A tyrosine on a β-strand was the landmark of this site on a bacterial diguanylate cyclase, flanked by an isoleucine, a charged helix and a loop bearing an aspartate. The binder was a nanobody, numbered here sequentially rather than by an antibody scheme.

Target: MDAKRIQLVEQIRTAISRETERARVLEIAIRLIDSYSDDFNWTGFYMVEGDVLKVGPYIGPVTEHTVIPLGRGICGAAATRKTTVVVDDVLADPRFLACSIHTRSEIVVPLMDGERCIGEIDIDSNRIANFTAEDREMLEAIAQVVVEKLRQI

Starting nanobody: QVQLQESGGGLVQPGGSLRLSCSASGSRKHFESRGWYRQALGKQRELVANIERDGSTNYIDSVKGRFTISRDNAKNMVYLQMNSLKPEDTAVYFCNARITIRGPSSYSYDYWGQGTQVTVSS

Every structure and verdict below reflects how a prediction model saw the interface, and none was measured in a laboratory. At the start, the nanobody's CDR3 paired backbones with target Tyr58 through Arg102 and laid Ile99, Ile101 and Tyr109 against target Arg31. In CDR1, His30 reached target Asn41 and Ile59. All substitutions were in the nanobody.

The first variant, p.Ser27Thr with p.Thr100Tyr and p.Tyr111Phe, was predicted to be neutral. Thr27 in CDR1 gained a hydrogen bond to target Asp38, while binder Tyr107 lost its bond to target Glu27, perhaps an even trade. Neither new ring found much to touch, and the starting design remained the current lead.

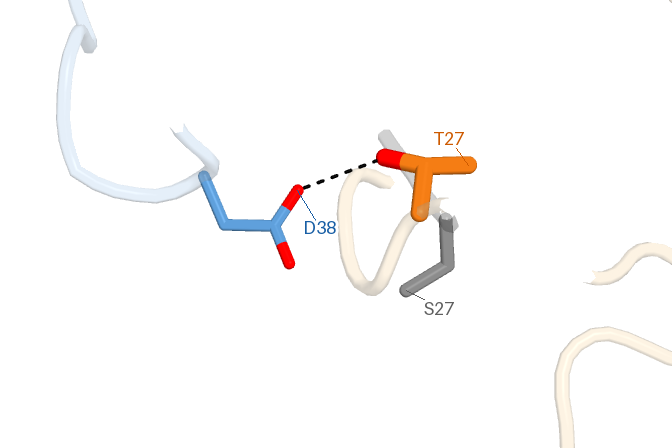
The p.Ser27Thr substitution, with the old side chain in gray, the new one in orange and target Asp38 in blue. In every panel, a dashed line is a polar contact in that particular model; the text goes by what most predictions agree on, which may be fewer bonds.

Combining p.His30Tyr, p.Ile101Met and p.Gly103Ser gave a predicted loss. Met101 spread across target Glu27, Arg31, Pro57 and Ile59, and Ser103 bonded to the backbone of target Val55. However, Tyr30 gave up the histidine's bond to the target Asn41 backbone, and binder Pro104 left target Gly56, which may have outweighed the additions.

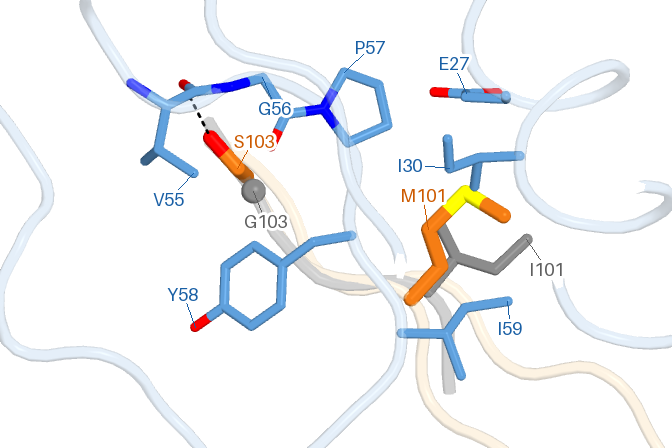
The p.Ile101Met and p.Gly103Ser substitutions with target Glu27, Ile30 and Val55 through Ile59.

The pair p.Arg102Val and p.Pro104Val was predicted to be strongly deleterious. Arg102 had lain along target Tyr58 and Val62, and Pro104 against target Gly56. With valines there, the nanobody could not be placed reliably, suggesting that this stretch of CDR3 helped anchor it.

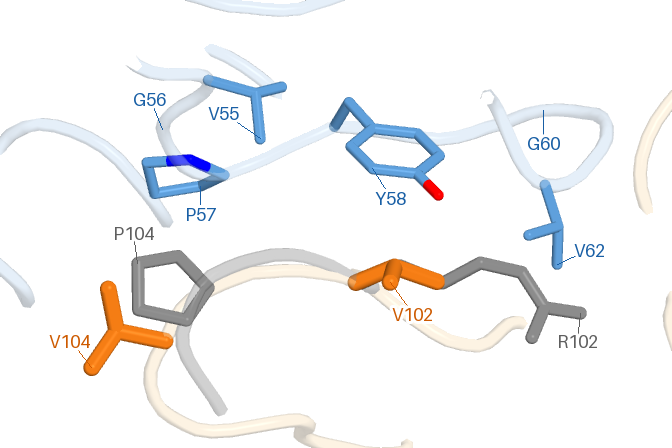
The p.Arg102Val and p.Pro104Val substitutions with target Gly56, Tyr58 and Val62.

A variant carrying p.Arg28Pro, p.Ile101Ala and p.Tyr109Phe was predicted to bind far worse. Ile101 had bridged target Arg31 and Ile59, whereas alanine only grazed the strand. Phe109 still met target Arg31 and Pro28 stayed peripheral, so lost hydrophobic bulk at position 101 seemed the likeliest cause.

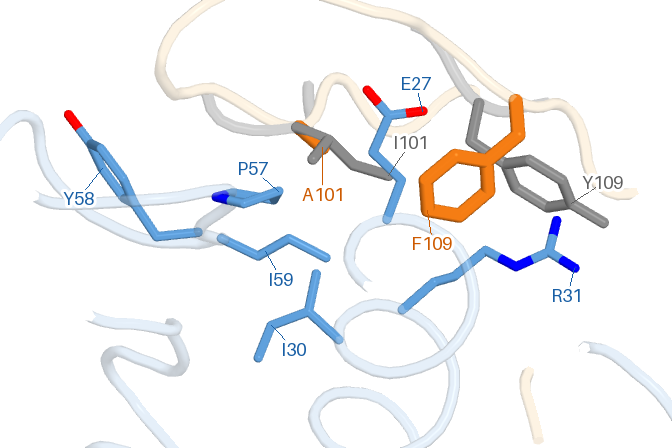
The p.Ile101Ala and p.Tyr109Phe substitutions with target Arg31, Tyr58 and Ile59.

For p.Thr100Asp, p.Ile101Asn and p.Tyr109Val, the predicted effect was strongly negative. No dependable binding geometry emerged. A polar amide at 101 and a short side chain at 109 probably made poor partners for target Ile59 and the aliphatic stem of target Arg31.

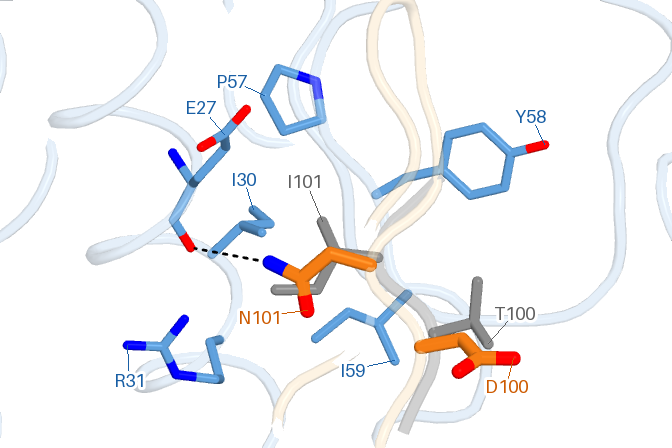
The p.Ile101Asn and p.Thr100Asp substitutions with target Arg31, Tyr58 and Ile59.

Together, p.Gly26Glu, p.Ile99Val and p.Arg102Pro produced a large predicted loss, again without a trustworthy complex. Proline lacks an amide hydrogen and restricts the backbone, so it may have broken the pairing with target Tyr58. Shortening binder Ile99 beside target Arg31 could also have contributed.

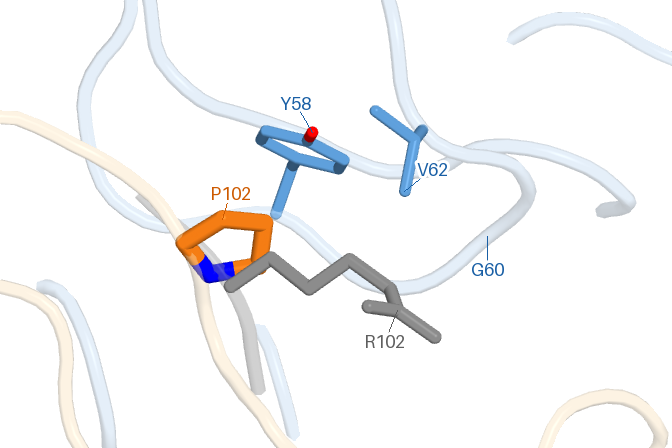
The p.Arg102Pro substitution with target Tyr58, Gly60 and Val62.

The pair p.Lys29His and p.Tyr107Asp was predicted to be beneficial and became the current lead. Lys29 had made no lasting contact, but His29 hydrogen-bonded to the backbone of target Asp38 and Phe40. Asp107 surrendered the tyrosine's bonds to target Arg24 and Glu27 and brought a like charge near that glutamate, making the histidine the more plausible source of the gain.

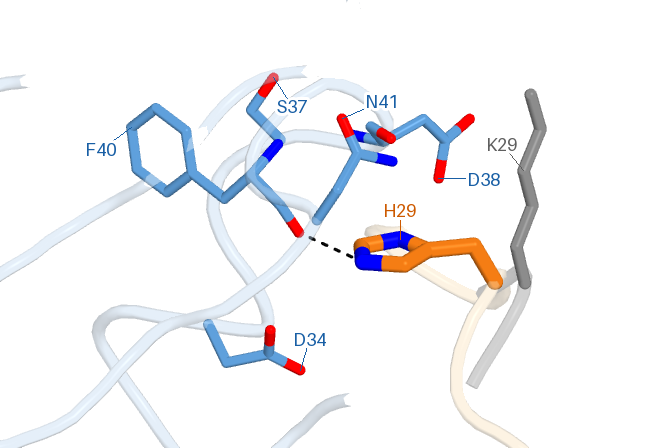
The p.Lys29His substitution with target Asp34, Asp38 and Phe40.

Adding p.Asp54Ser, p.Ile99Leu and p.Thr100Val gave a variant superior by the score, and all three were carried forward. Leu99 kept target Arg31 and also reached Ile59, its different branching apparently suiting the space between helix and strand. Ser54 stayed clear of the target and Val100 only brushed it. In CDR1, His29 settled against target Arg31, and His30 gained bonds to target Asp34 and Asp38.

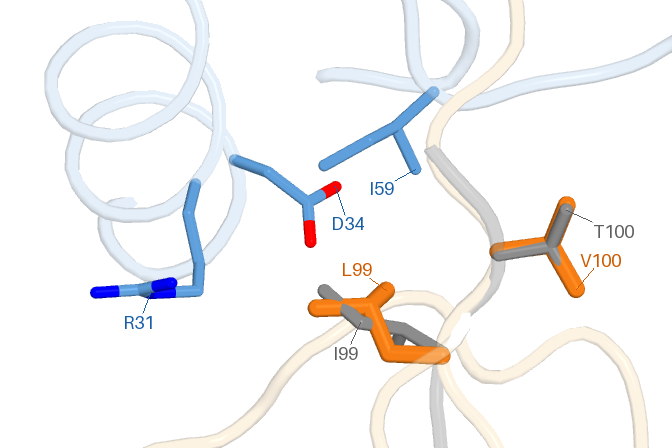
The p.Ile99Leu and p.Thr100Val substitutions with target Arg31, Asp34 and Ile59.

With p.Arg28Val and p.Arg102Trp, the nanobody was predicted to bind far worse. Arg28 had by now formed a salt bridge with target Asp38, which valine could not replace, and CDR1 also lost bonds to target Asp34. Trp102 preserved the contacts with target Tyr58 and Val62, though not the bond to Gly60, so much of the damage may have been in CDR1.

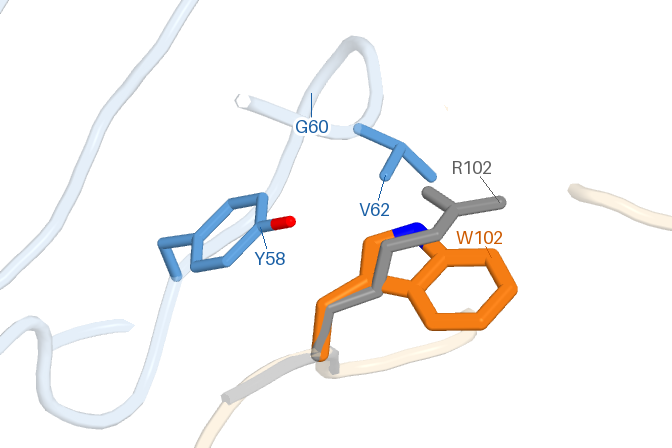
The p.Arg102Trp substitution with target Tyr58, Gly60 and Val62.

The combination of p.Leu99Ile, p.Gly103Asn and p.Asp107Ser was far inferior by the score. Asn103 bonded to the backbone of target Val55 and Gly56, and Ser107 removed the like charge near target Glu27. Yet Ile99 lost target Ile59, the nanobody shifted, and CDR1 lost bonds to target Asp34. Attractive local contacts seemed to come at the expense of the overall fit.

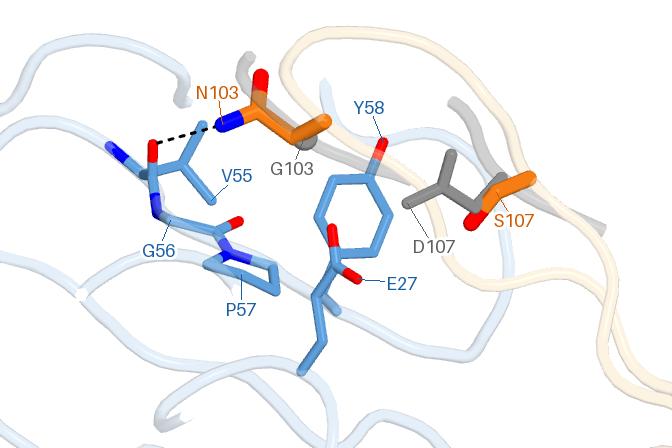
The p.Gly103Asn and p.Asp107Ser substitutions with target Glu27, Val55, Gly56 and Tyr58.

Next, p.Arg53Leu, p.Val100Ile and p.Arg102Asn had a negative predicted effect. In CDR2, Leu53 lost the arginine's contact with target Gly60. Asn102 retained the hydrogen bonds to target Tyr58 and Gly60 but fell short of Val62, while Ile100 stayed marginal. Reduced reach at 53 and 102 could explain the result.

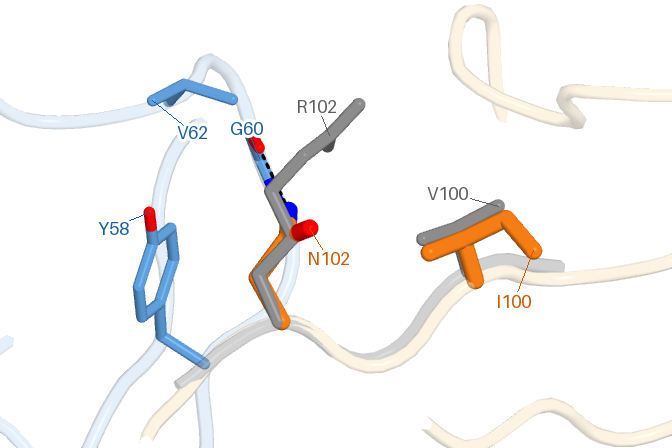
The p.Arg102Asn and p.Val100Ile substitutions with target Tyr58, Gly60 and Val62.

A variant carrying p.His30Asn, p.Arg102Tyr and p.Ser108Thr was predicted to bind better and became the current lead. Tyr102 kept the backbone pairing and lay against target Tyr58 and Val62, a reasonable setting for an aromatic ring. Asn30 dropped the histidine's contacts with target Asp38 and Phe40, held on to Asp34 through its own backbone, and bonded to the target Asn41 backbone. Thr108 stayed out of the interface. Binder Arg53 gained target Pro61 and binder Ile101 gained target Arg31, hinting at better seating, though no single substitution could be credited.

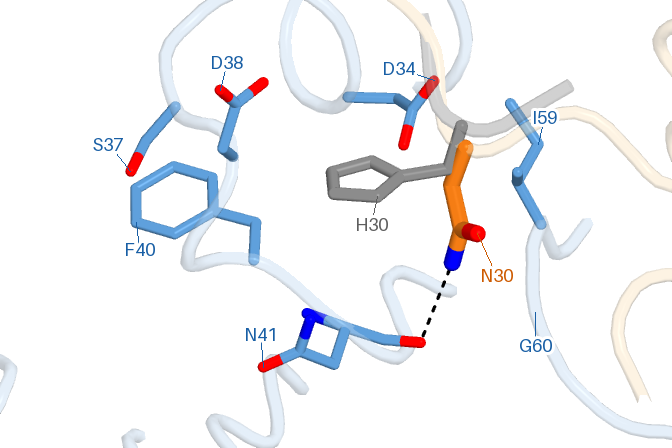
The p.His30Asn substitution with target Asp34, Asp38, Phe40 and Asn41.

Introducing p.Gly103Lys and p.Tyr109Phe caused a large predicted loss. Lys103 merely skimmed target Pro57, and Phe109 let go of target Arg31. Phenylalanine had kept that contact earlier, so replacing the flexible glycine may have disturbed the loop.

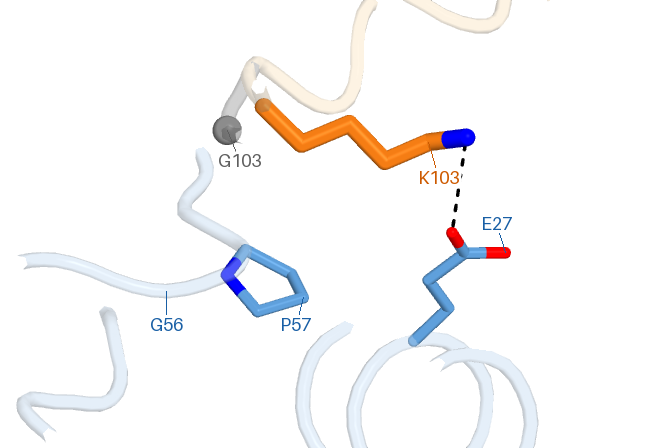
The p.Gly103Lys substitution with target Glu27, Gly56 and Pro57.

The set p.Glu32Thr, p.Arg53Leu and p.Tyr102Ile was predicted to be strongly deleterious. Thr32 lost a faint contact with target Gly60, Leu53 released target Gly60 and Pro61, and Ile102 held target Tyr58 but not Val62. All three thus withdrew from the same target loop, a likely reason for the decline.

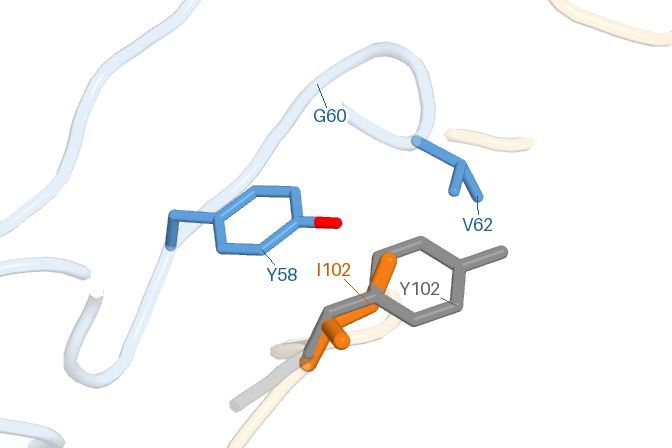
The p.Tyr102Ile substitution with target Tyr58, Gly60 and Val62.

For p.Asn30Arg with p.Arg53Ser, the predicted effect was strongly negative. Arg30 made a salt bridge with target Asp34 but forfeited the asparagine's backbone-mediated bonds, and Ser53 no longer reached target Gly60 or Pro61. Binder His29 and Ile101 also came off target Arg31, and the new charge pair apparently could not compensate.

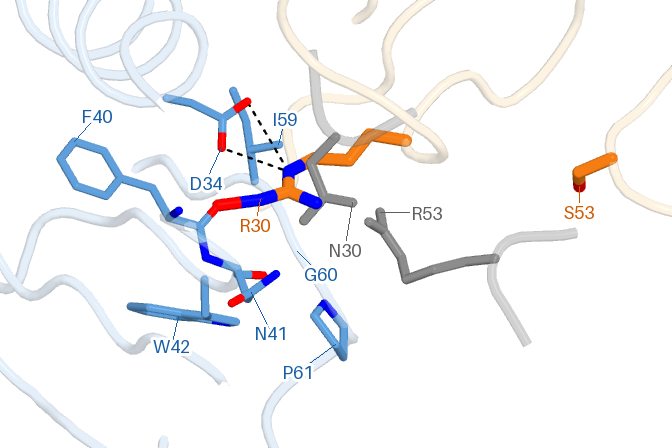
The p.Asn30Arg and p.Arg53Ser substitutions with target Asp34, Asn41, Gly60 and Pro61.

The variant with p.Tyr102Asn and p.Gly103Arg was far inferior by the score. Asn102 stayed paired with target Tyr58 but lost Val62. Arg103 leaned on target Gly56 and Tyr58, seemingly displacing binder Pro104 from the strand.

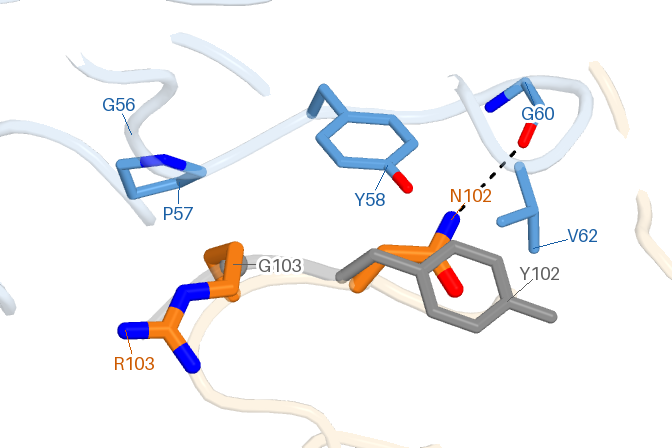
The p.Tyr102Asn and p.Gly103Arg substitutions with target Gly56, Tyr58 and Val62.

With p.Arg28Glu and p.Tyr102Gln, the nanobody was predicted to bind worse. Glu28 gained a backbone bond to target Ser35 and lay along Tyr36 through Asp38, but it replaced the salt bridge to that aspartate with a likely repulsion. Gln102 kept target Tyr58 and missed Val62.

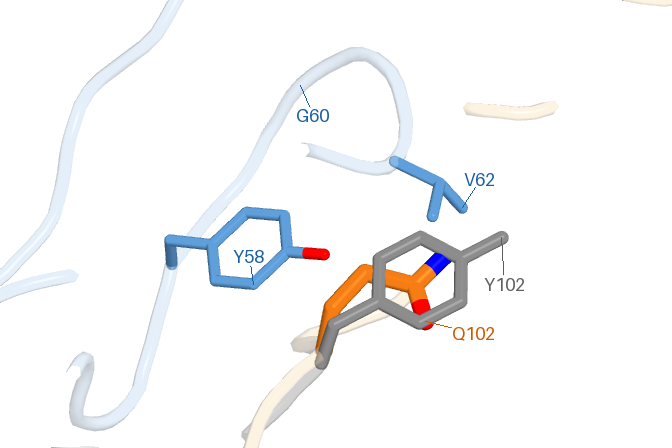
The p.Tyr102Gln substitution with target Tyr58, Gly60 and Val62.

The best design overall therefore carried p.Lys29His, p.His30Asn, p.Asp54Ser, p.Ile99Leu, p.Thr100Val, p.Arg102Tyr, p.Tyr107Asp and p.Ser108Thr. Its interface was modelled with confidence, and it was predicted to bind far better than the start.

Final nanobody: QVQLQESGGGLVQPGGSLRLSCSASGSRHNFESRGWYRQALGKQRELVANIERSGSTNYIDSVKGRFTISRDNAKNMVYLQMNSLKPEDTAVYFCNARLVIYGPSSDTYDYWGQGTQVTVSS

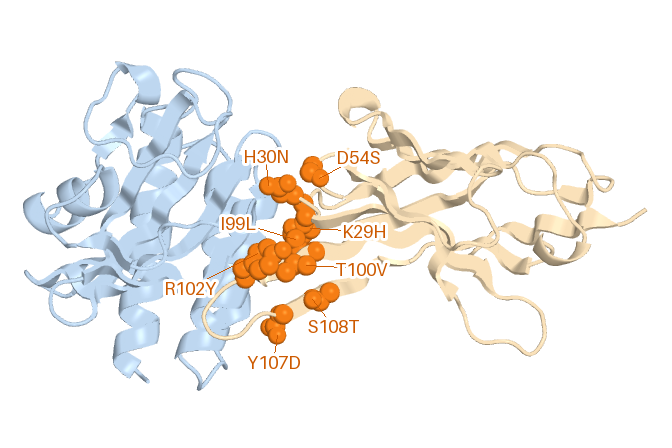
The final complex, with the target in pale blue, the nanobody in pale orange and side chains that differ from the start as orange spheres.

Because substitutions always came in groups, the preferences at single positions remain inferences. The predictions favored a CDR3 with aliphatic Leu99 and Ile101 spanning target Arg31 and Ile59, supported by Tyr109. At position 102 they favored backbone pairing with target Tyr58 and a side chain reaching Val62, as tyrosine or arginine did, although reach alone did not rescue the tryptophan variant. Around this core, they favored Arg53 against target Gly60 and Pro61, Pro104 against target Gly56, and a polar CDR1, with Arg28 opposite target Asp38 and His29 and Asn30 bonding to target Asp34. Binder Asp107 was a compromise, ending in a salt bridge with target Arg24 while still close to Glu27.

The predictions disfavored variants with a small or polar residue at 101, proline or a shorter side chain at 102, or any tested replacement of binder Arg28, Arg53 or Tyr109. Every variant that replaced Gly103 also fared worse, even when the new side chain added hydrogen bonds.